# Mutating a nanobody against a Methylobacterium DUF2958 protein

The target was a DUF2958 domain-containing protein from Methylobacterium: MRGTLIYPHERKALEANGLTAVRRRQTDFAPVVRLWFQTSPLSWLLTHTLPENGDMAYGLAVQGGSEPSYELGYWSLAAFESFNQGDPRTGIISSSVFQVHAPLSSYIRALVRRRVWGY

The starting nanobody, numbered sequentially along its chain, was: EVQLVESGGGTVQPGGSLRLSCEVSGTTENFLSTGWDRQAPGKQRELVATIYTDGSTYYADSVKGRFAISRDKDKNTVYLEMNNLKPEDTAVYYCDVVRFNLRAITRIISWGQGTQVTVSS

Predicted complex (target, then binder):
Amino acid sequence: MRGTLIYPHERKALEANGLTAVRRRQTDFAPVVRLWFQTSPLSWLLTHTLPENGDMAYGLAVQGGSEPSYELGYWSLAAFESFNQGDPRTGIISSSVFQVHAPLSSYIRALVRRRVWGY
Amino acid sequence: EVQLVESGGGTVQPGGSLRLSCEVSGTTENFLSTGWDRQAPGKQRELVATIYTDGSTYYADSVKGRFAISRDKDKNTVYLEMNNLKPEDTAVYYCDVVRFNLRAITRIISWGQGTQVTVSS
């Protein structure tokens, strides 16, 4: 069990990817951290933050179910961290260390091929 | 927009049973859970039971072992089976639906109009 939703070293990795994205015009990084609901098939794979706004993280949102969908976009890290208010109705957003170093695009291709929920 | 219609309330004697139903219609995008709240006169609304998207459940301590929540996905209906009812269970019972705002990373809770449950001799 992780004591912090997004650890400082993960924050630094997101930031470093963000600087690389601007410098090298590259945005297809391996995910740094995965966020997910414990009780819902909804998760996020986050790759980098904006250099001008380190609170806004780019990634892939995956909504599981019988017909899965996904969305690319930016989300506030502060909003994720503030979400867990202990209200049983909502469930809890958790995080996991991301061990596989495939670029984000490979996860999109896998979702299209398998129709499988991410977690 | 989500519409919630509760039914099954009524008056029963202590120790009796009731089954509440909540039919959910409308937009259920980014659904997290469905559940039941209750509000007795002069008291704050309290959570009674919740069933999450994965089928797991949560119960308030005051109803554990007596109440059971379930869902029929085909009918978009959530049930609350209430057994061994006590006078302190007297309240208006509200169905709730919790959705997730993916853009803002916030929750949206919708409630029905409520159904009265009265436990008295």

All structures and outcomes were computed rather than measured, with each change in binding reflecting how a prediction model rated the variant's interface.

1. The first variant carried T53->P in CDR2, and the calculation was indifferent to it. Threonine had rested against S40 and P41 in a target loop, and proline lay along the same loop at T39 and S40. The binder's F31 gained a backbone hydrogen bond to target S40, and its L102 reached target E71, without any net benefit. The starting sequence remained the working design.

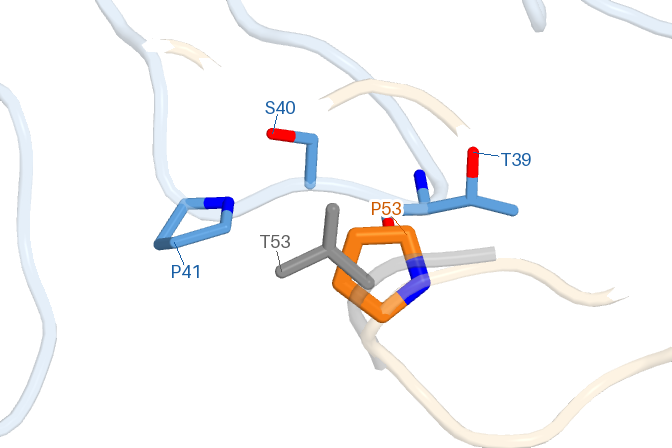
T53->P is shown beside target T39, S40 and P41, with the old side chain in gray, the new one in orange and the target's residues in blue. Dashes in these pictures mark polar contacts in a single prediction; some don't hold up in repeat predictions, and the text doesn't count them.

2. Y52->W, also in CDR2, was disfavored by the calculation. Tyrosine had contacted target T39 and P88 and hydrogen-bonded to the P88 backbone. Tryptophan kept T39 but shifted to R89 and T90, bonding to the R89 backbone instead. The binder's L47 and Y58 also lost contact with target P88. The larger ring probably disturbed the fit around that proline, a loss that new hydrogen bonds from binder R107 did not offset.

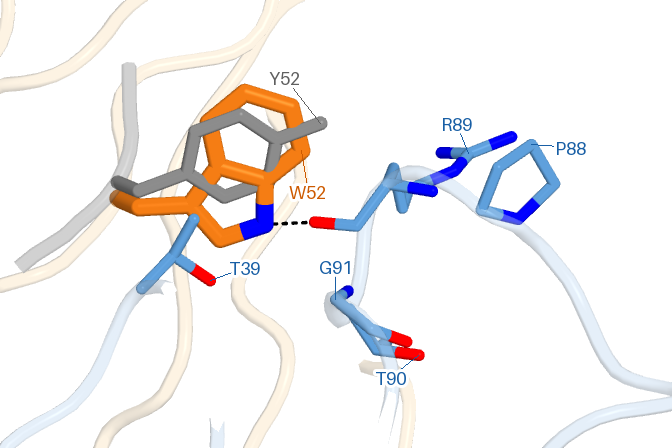
Y52->W is shown with target T39, P88, R89, T90 and G91.

3. L32->H/I105->W changed CDR1 and CDR3 together, and the calculation strongly disfavored the pair. Leucine had sat against target F37 and T90, and isoleucine in a hydrophobic patch formed by target W44, W75, A79, F80 and F83. The model could not place this variant reliably, leaving no new contacts to interpret. Histidine's polarity, tryptophan's bulk or both may have been responsible.

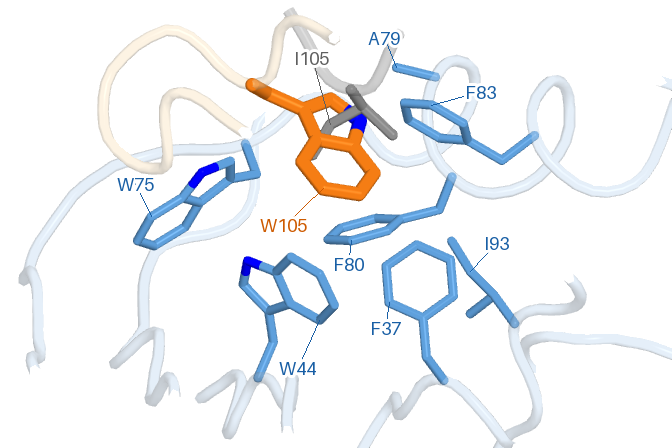
I105->W appears among target residues including W44, W75, F80 and F83.

4. With S56->T in CDR2, the outcome was essentially unchanged. Serine had only grazed target T39, and threonine did the same. An extra methyl group at the edge of the interface presumably had little to gain or disrupt, and the mutation was not kept.

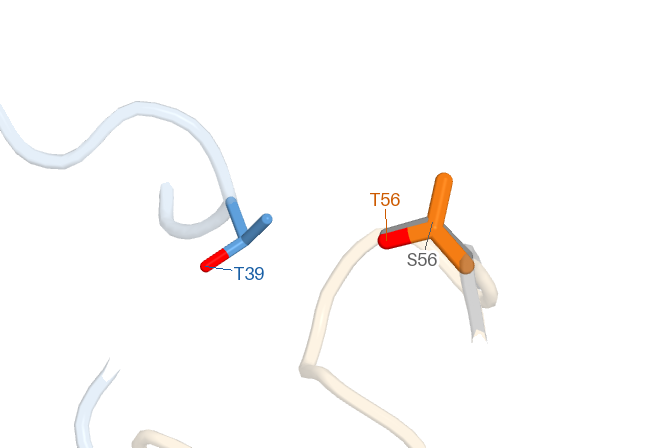
S56->T is drawn next to target T39.

5. The calculation disfavored L32->I/R103->S, in CDR1 and CDR3. Isoleucine retained leucine's contacts with target F37 and T90, while position 103 only brushed target W75 before and after. The visible loss lay elsewhere, as binder T53 came away from target S40 and P41. Branching nearer the backbone at position 32 might have nudged the neighboring loop, but its effect could not be separated from that of removing the arginine.

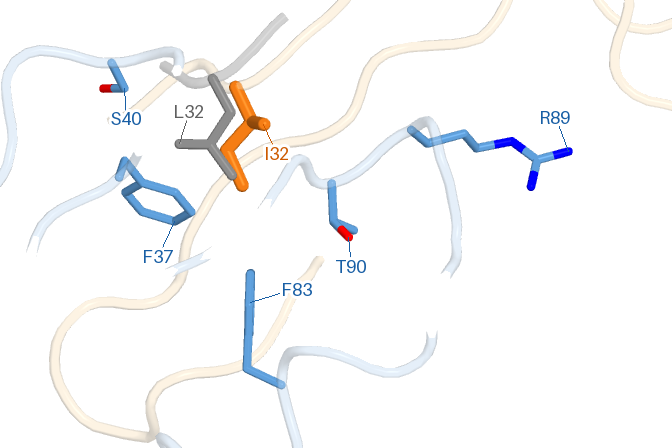
L32->I is shown with target F37, S40, F83, R89 and T90.

6. L32->P, a lone mutation in CDR1, was strongly disfavored. Where leucine had met target F37 and T90, there was no longer a trustworthy arrangement of the complex to inspect. Proline has less reach, restricts the backbone and lacks an amide hydrogen, so it may have both removed hydrophobic contact and distorted the loop.

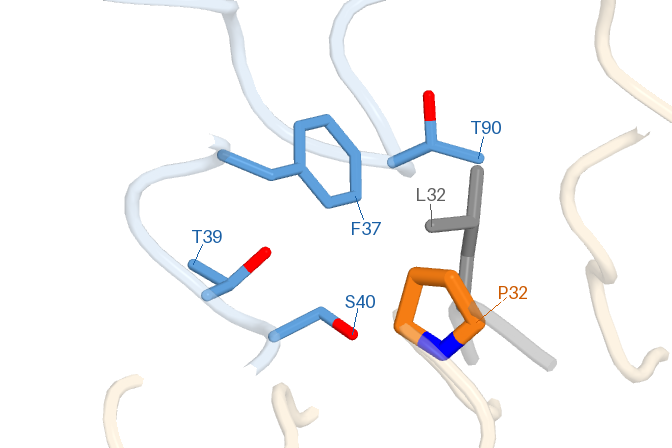
L32->P appears alongside target F37, T39, S40 and T90.

7. Next came V98->G/I105->N, both in CDR3, which the calculation disfavored by a wide margin. Valine had leaned on target R89 and T90, whereas glycine made no consistent contact. Asparagine stayed against target W75 and A79 and hydrogen-bonded to the S76 backbone, but gave up isoleucine's contacts with W44, F80 and F83. Binder I109 newly met target R89. Lost nonpolar packing at either mutated site, or both, probably outweighed these gains.

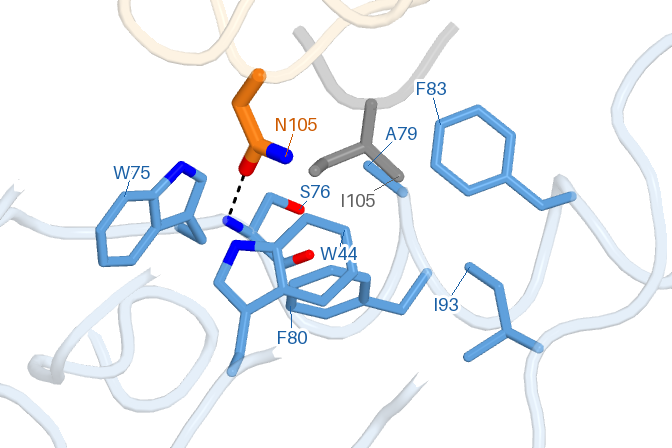
I105->N is drawn with target residues including W44, W75, S76, A79 and F83.

8. On its own, I105->Y in CDR3 was strongly disfavored by the calculation. Isoleucine had fitted among target W44, W75, A79, F80 and F83, but with tyrosine the model found no dependable binding mode. An aromatic patch does not necessarily welcome another ring, and this one seemed to lack room for a long, rigid side chain with a polar tip.

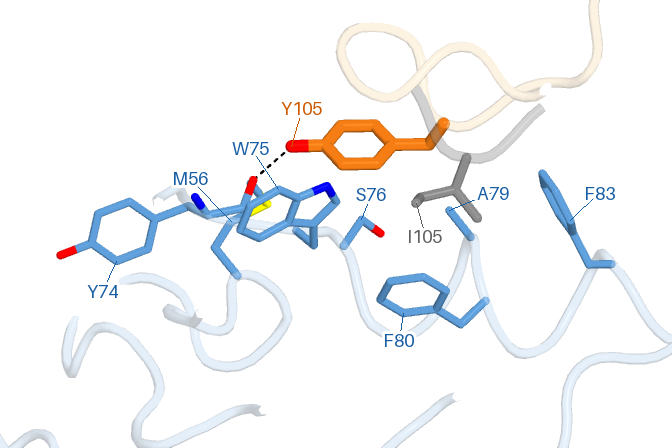
I105->Y is shown with target M56, Y74, W75, S76, A79, F80 and F83.

9. The CDR3 pair F100->W/I105->Y was heavily disfavored. Phenylalanine had contacted target F37, L42, W44 and F83, sharing part of its surface with binder I105. With both side chains enlarged, the placement of the nanobody became uncertain. Because I105->Y alone had already had that effect, this variant said little about tryptophan at position 100, except that it offered no rescue.

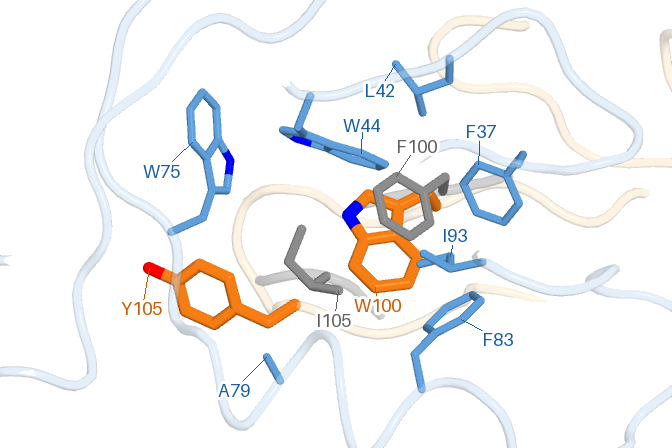
F100->W/I105->Y is laid onto the earlier design's pose, near target residues including F37, L42, W44, W75 and F83.

10. T53->H/Y58->Q, both in CDR2, was neither favored nor disfavored. Histidine kept threonine's contacts with target S40 and P41, while glutamine only skimmed target P88, where tyrosine had rested. Binder L47 and Y52 also lost their packing against P88, with Y52 settling on target R89 and T90. Binder R107 traded its salt bridge to target D87 for a hydrogen bond to the backbone of target F83. These changes apparently balanced out, and the working design stayed as it was.

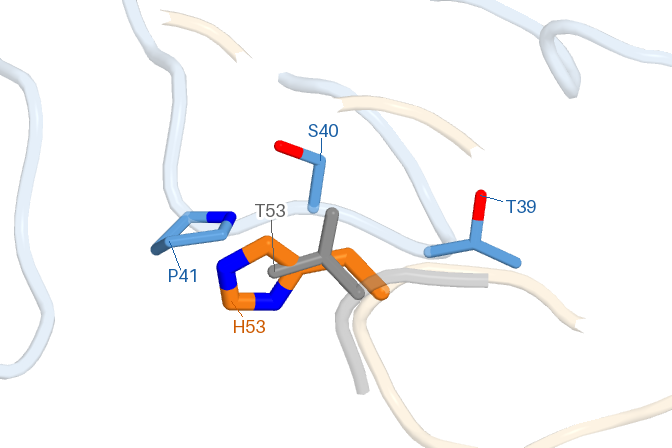
T53->H appears beside target T39, S40 and P41.

11. R107->P, in CDR3, was favored by the calculation. Arginine had formed a salt bridge with target D87 and touched T90, but it also held its positive charge close to target R89. Proline gave up the salt bridge, kept T90 and added contact with target F83. Relief of charge repulsion and added nonpolar packing plausibly outweighed the lost ion pair, and proline may also have steadied the loop. The mutation entered the working design.

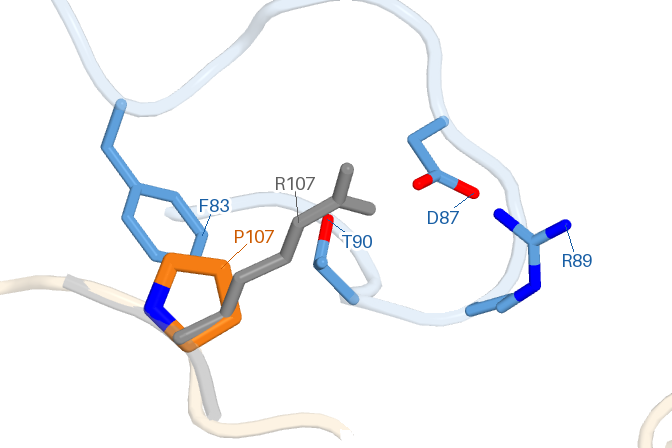
R107->P is shown with target F83, D87, R89 and T90.

12. The calculation favored N30->Y in CDR1. Asparagine had scarcely reached target Q63, whereas tyrosine lay against both Q63 and L42. Binder V98 also regained contact with target T90. The longer aromatic side chain probably spanned a gap at the rim of the hydrophobic surface, covering an area that asparagine could not. The working design now carried N30->Y/R107->P.

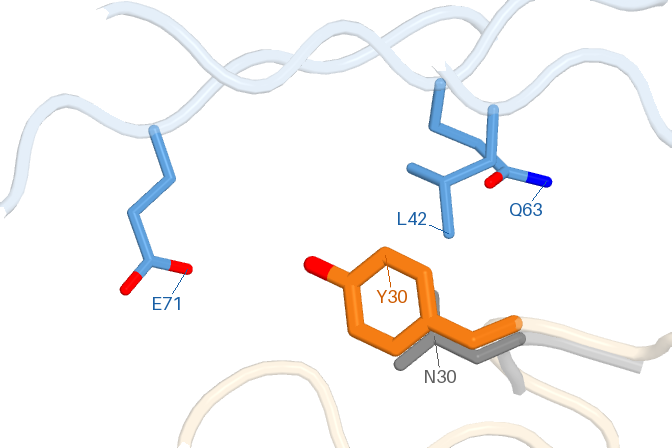
N30->Y is drawn with target L42, Q63 and E71.

13. S56->Q/F100->W, spanning CDR2 and CDR3, was strongly disfavored. Serine had made only glancing contact with target T39, while phenylalanine had nestled among target F37, L42, W44 and F83. The new complex was too uncertain to read. Crowding by tryptophan seemed the likelier cause, since position 56 was peripheral and had tolerated threonine, but neither mutation was tested alone.

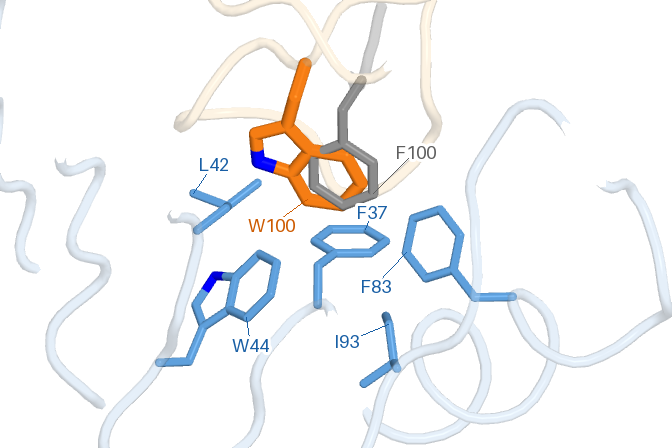
F100->W appears among target F37, L42, W44, F83 and I93.

14. For T53->I/I105->P, in CDR2 and CDR3, the calculation was sharply unfavorable. Isoleucine at position 53 preserved the contacts with target S40 and P41. Proline at position 105 still met target W75, A79 and F80 but no longer reached W44 or F83, and binder L32 lost target T90. Given how tolerant position 53 had been, incomplete filling of the hydrophobic patch or a strained CDR3 was the more plausible explanation, though the pairing left this unproven.

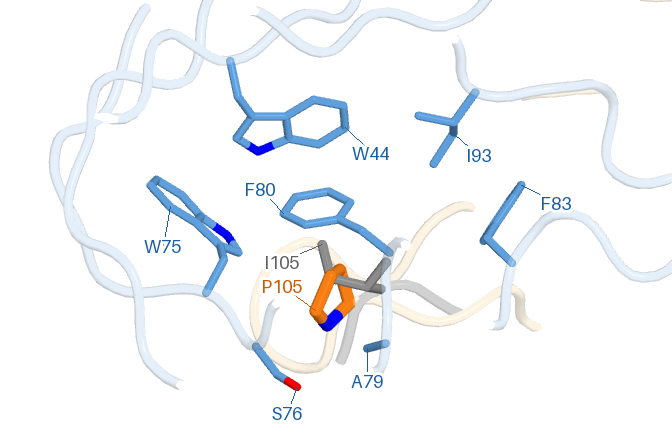
I105->P is shown with target residues including W44, W75, A79, F80 and F83.

15. L102->G in CDR3 was disfavored by a large margin. In the working design, leucine lay against target W44, A61 and W75 and made a backbone hydrogen bond to W75. Glycine lost that bond and kept only faint contact with target E71 and W75, while binder T53 slipped off target P41. Removing the side chain likely left hydrophobic surface uncovered and loosened the loop that had positioned the hydrogen bond.

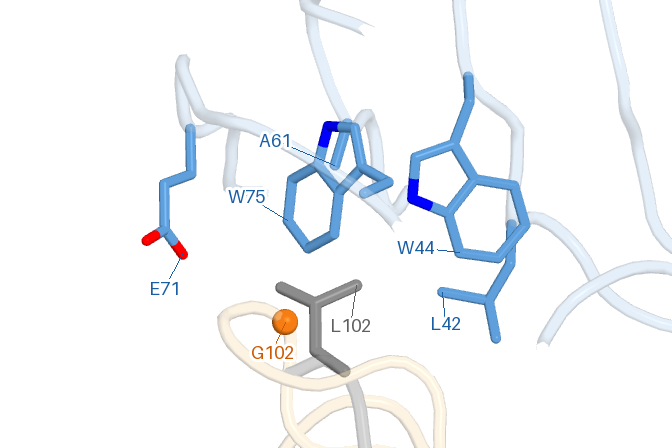
L102->G is drawn with target L42, W44, A61, E71 and W75.

16. Y58->W in CDR2 made no appreciable difference to the calculation. Either ring rested on target P88, a common pairing between an aromatic face and proline, so the extra size apparently added little. The salt bridge from binder D96 to target R89 disappeared without an evident net cost. The working design kept its tyrosine.

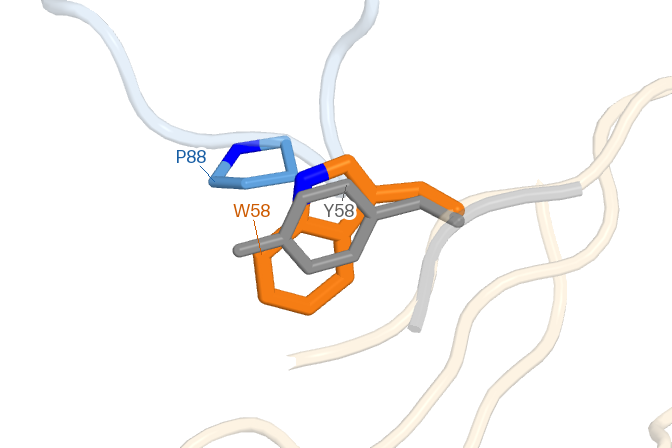
Y58->W appears next to target P88.

17. T53->P/F100->L, in CDR2 and CDR3, was favored by the calculation. Proline kept the contacts with target S40 and P41, and leucine met target F37, L42, W44 and F83, just as phenylalanine had. Binder F31 gained a backbone hydrogen bond to target S40, while binder V98 lost target T90. These contacts did not clearly explain the gain. T53->P had produced the same hydrogen bond without benefit in variant 1, hinting that leucine fitted more comfortably, but that comparison involved an earlier working design. Both mutations were kept.

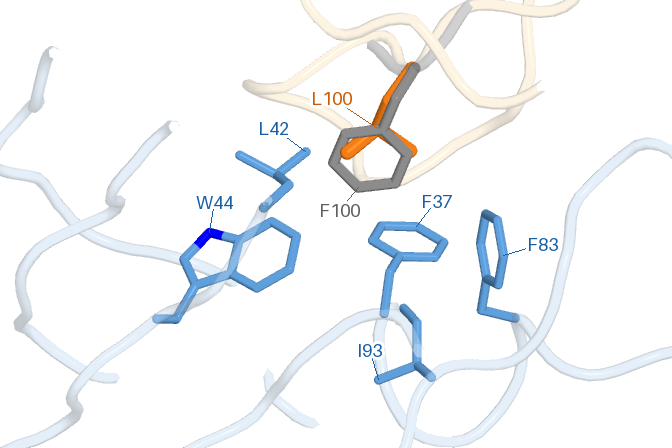
F100->L is shown among target F37, L42, W44, F83 and I93.

The best design overall carried N30->Y/T53->P/F100->L/R107->P. The calculation strongly favored it over the starting nanobody, and its interface was predicted with confidence.

Its sequence was: EVQLVESGGGTVQPGGSLRLSCEVSGTTEYFLSTGWDRQAPGKQRELVATIYPDGSTYYADSVKGRFAISRDKDKNTVYLEMNNLKPEDTAVYYCDVVRLNLRAITPIISWGQGTQVTVSS

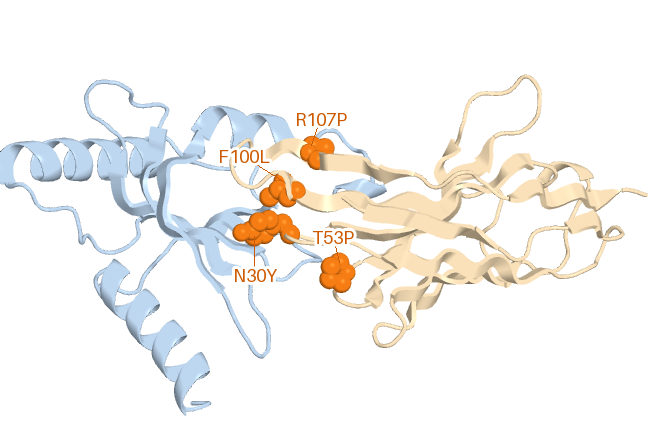
The whole final complex is shown with the target in pale blue, the binder in pale orange and the side chains that differ from the start as orange spheres.

Taken together, the predictions favored a binder that covered the target's aromatic surface with medium-sized aliphatic side chains. Binder L100, L102 and I105 converged on target W44 and spread over F37, L42, W75, F80 and F83, with binder L32 alongside on target F37 and T90. The clearest preferences were for leucine at positions 32 and 102 and isoleucine at 105, since every variant that altered any of them was disfavored. Leucine at 100 was favored in combination with proline at 53. Around this core, the calculation preferred a tyrosine at 30 that could reach target L42, and a compact, uncharged proline at 107 against target F83 and T90.

The rest of the modelled interface held the target's P88 and R89 and its loop from T39 to P41. Binder L47, Y52 and Y58 surrounded target P88, binder D37 and S33 gave target R89 a salt bridge and a hydrogen bond, and binder F31 and D54 made backbone hydrogen bonds to the loop. Binder positions 53, 56 and 58 each accepted some substitution with little change.

The predictions argued against larger rings at binder positions 52 and 105, proline at 32, glycine at 102, and an arginine at 107 close to target R89. Less certainly, because the evidence came from paired mutations, they also argued against tryptophan at 100 and against polar or shortened side chains in the hydrophobic core.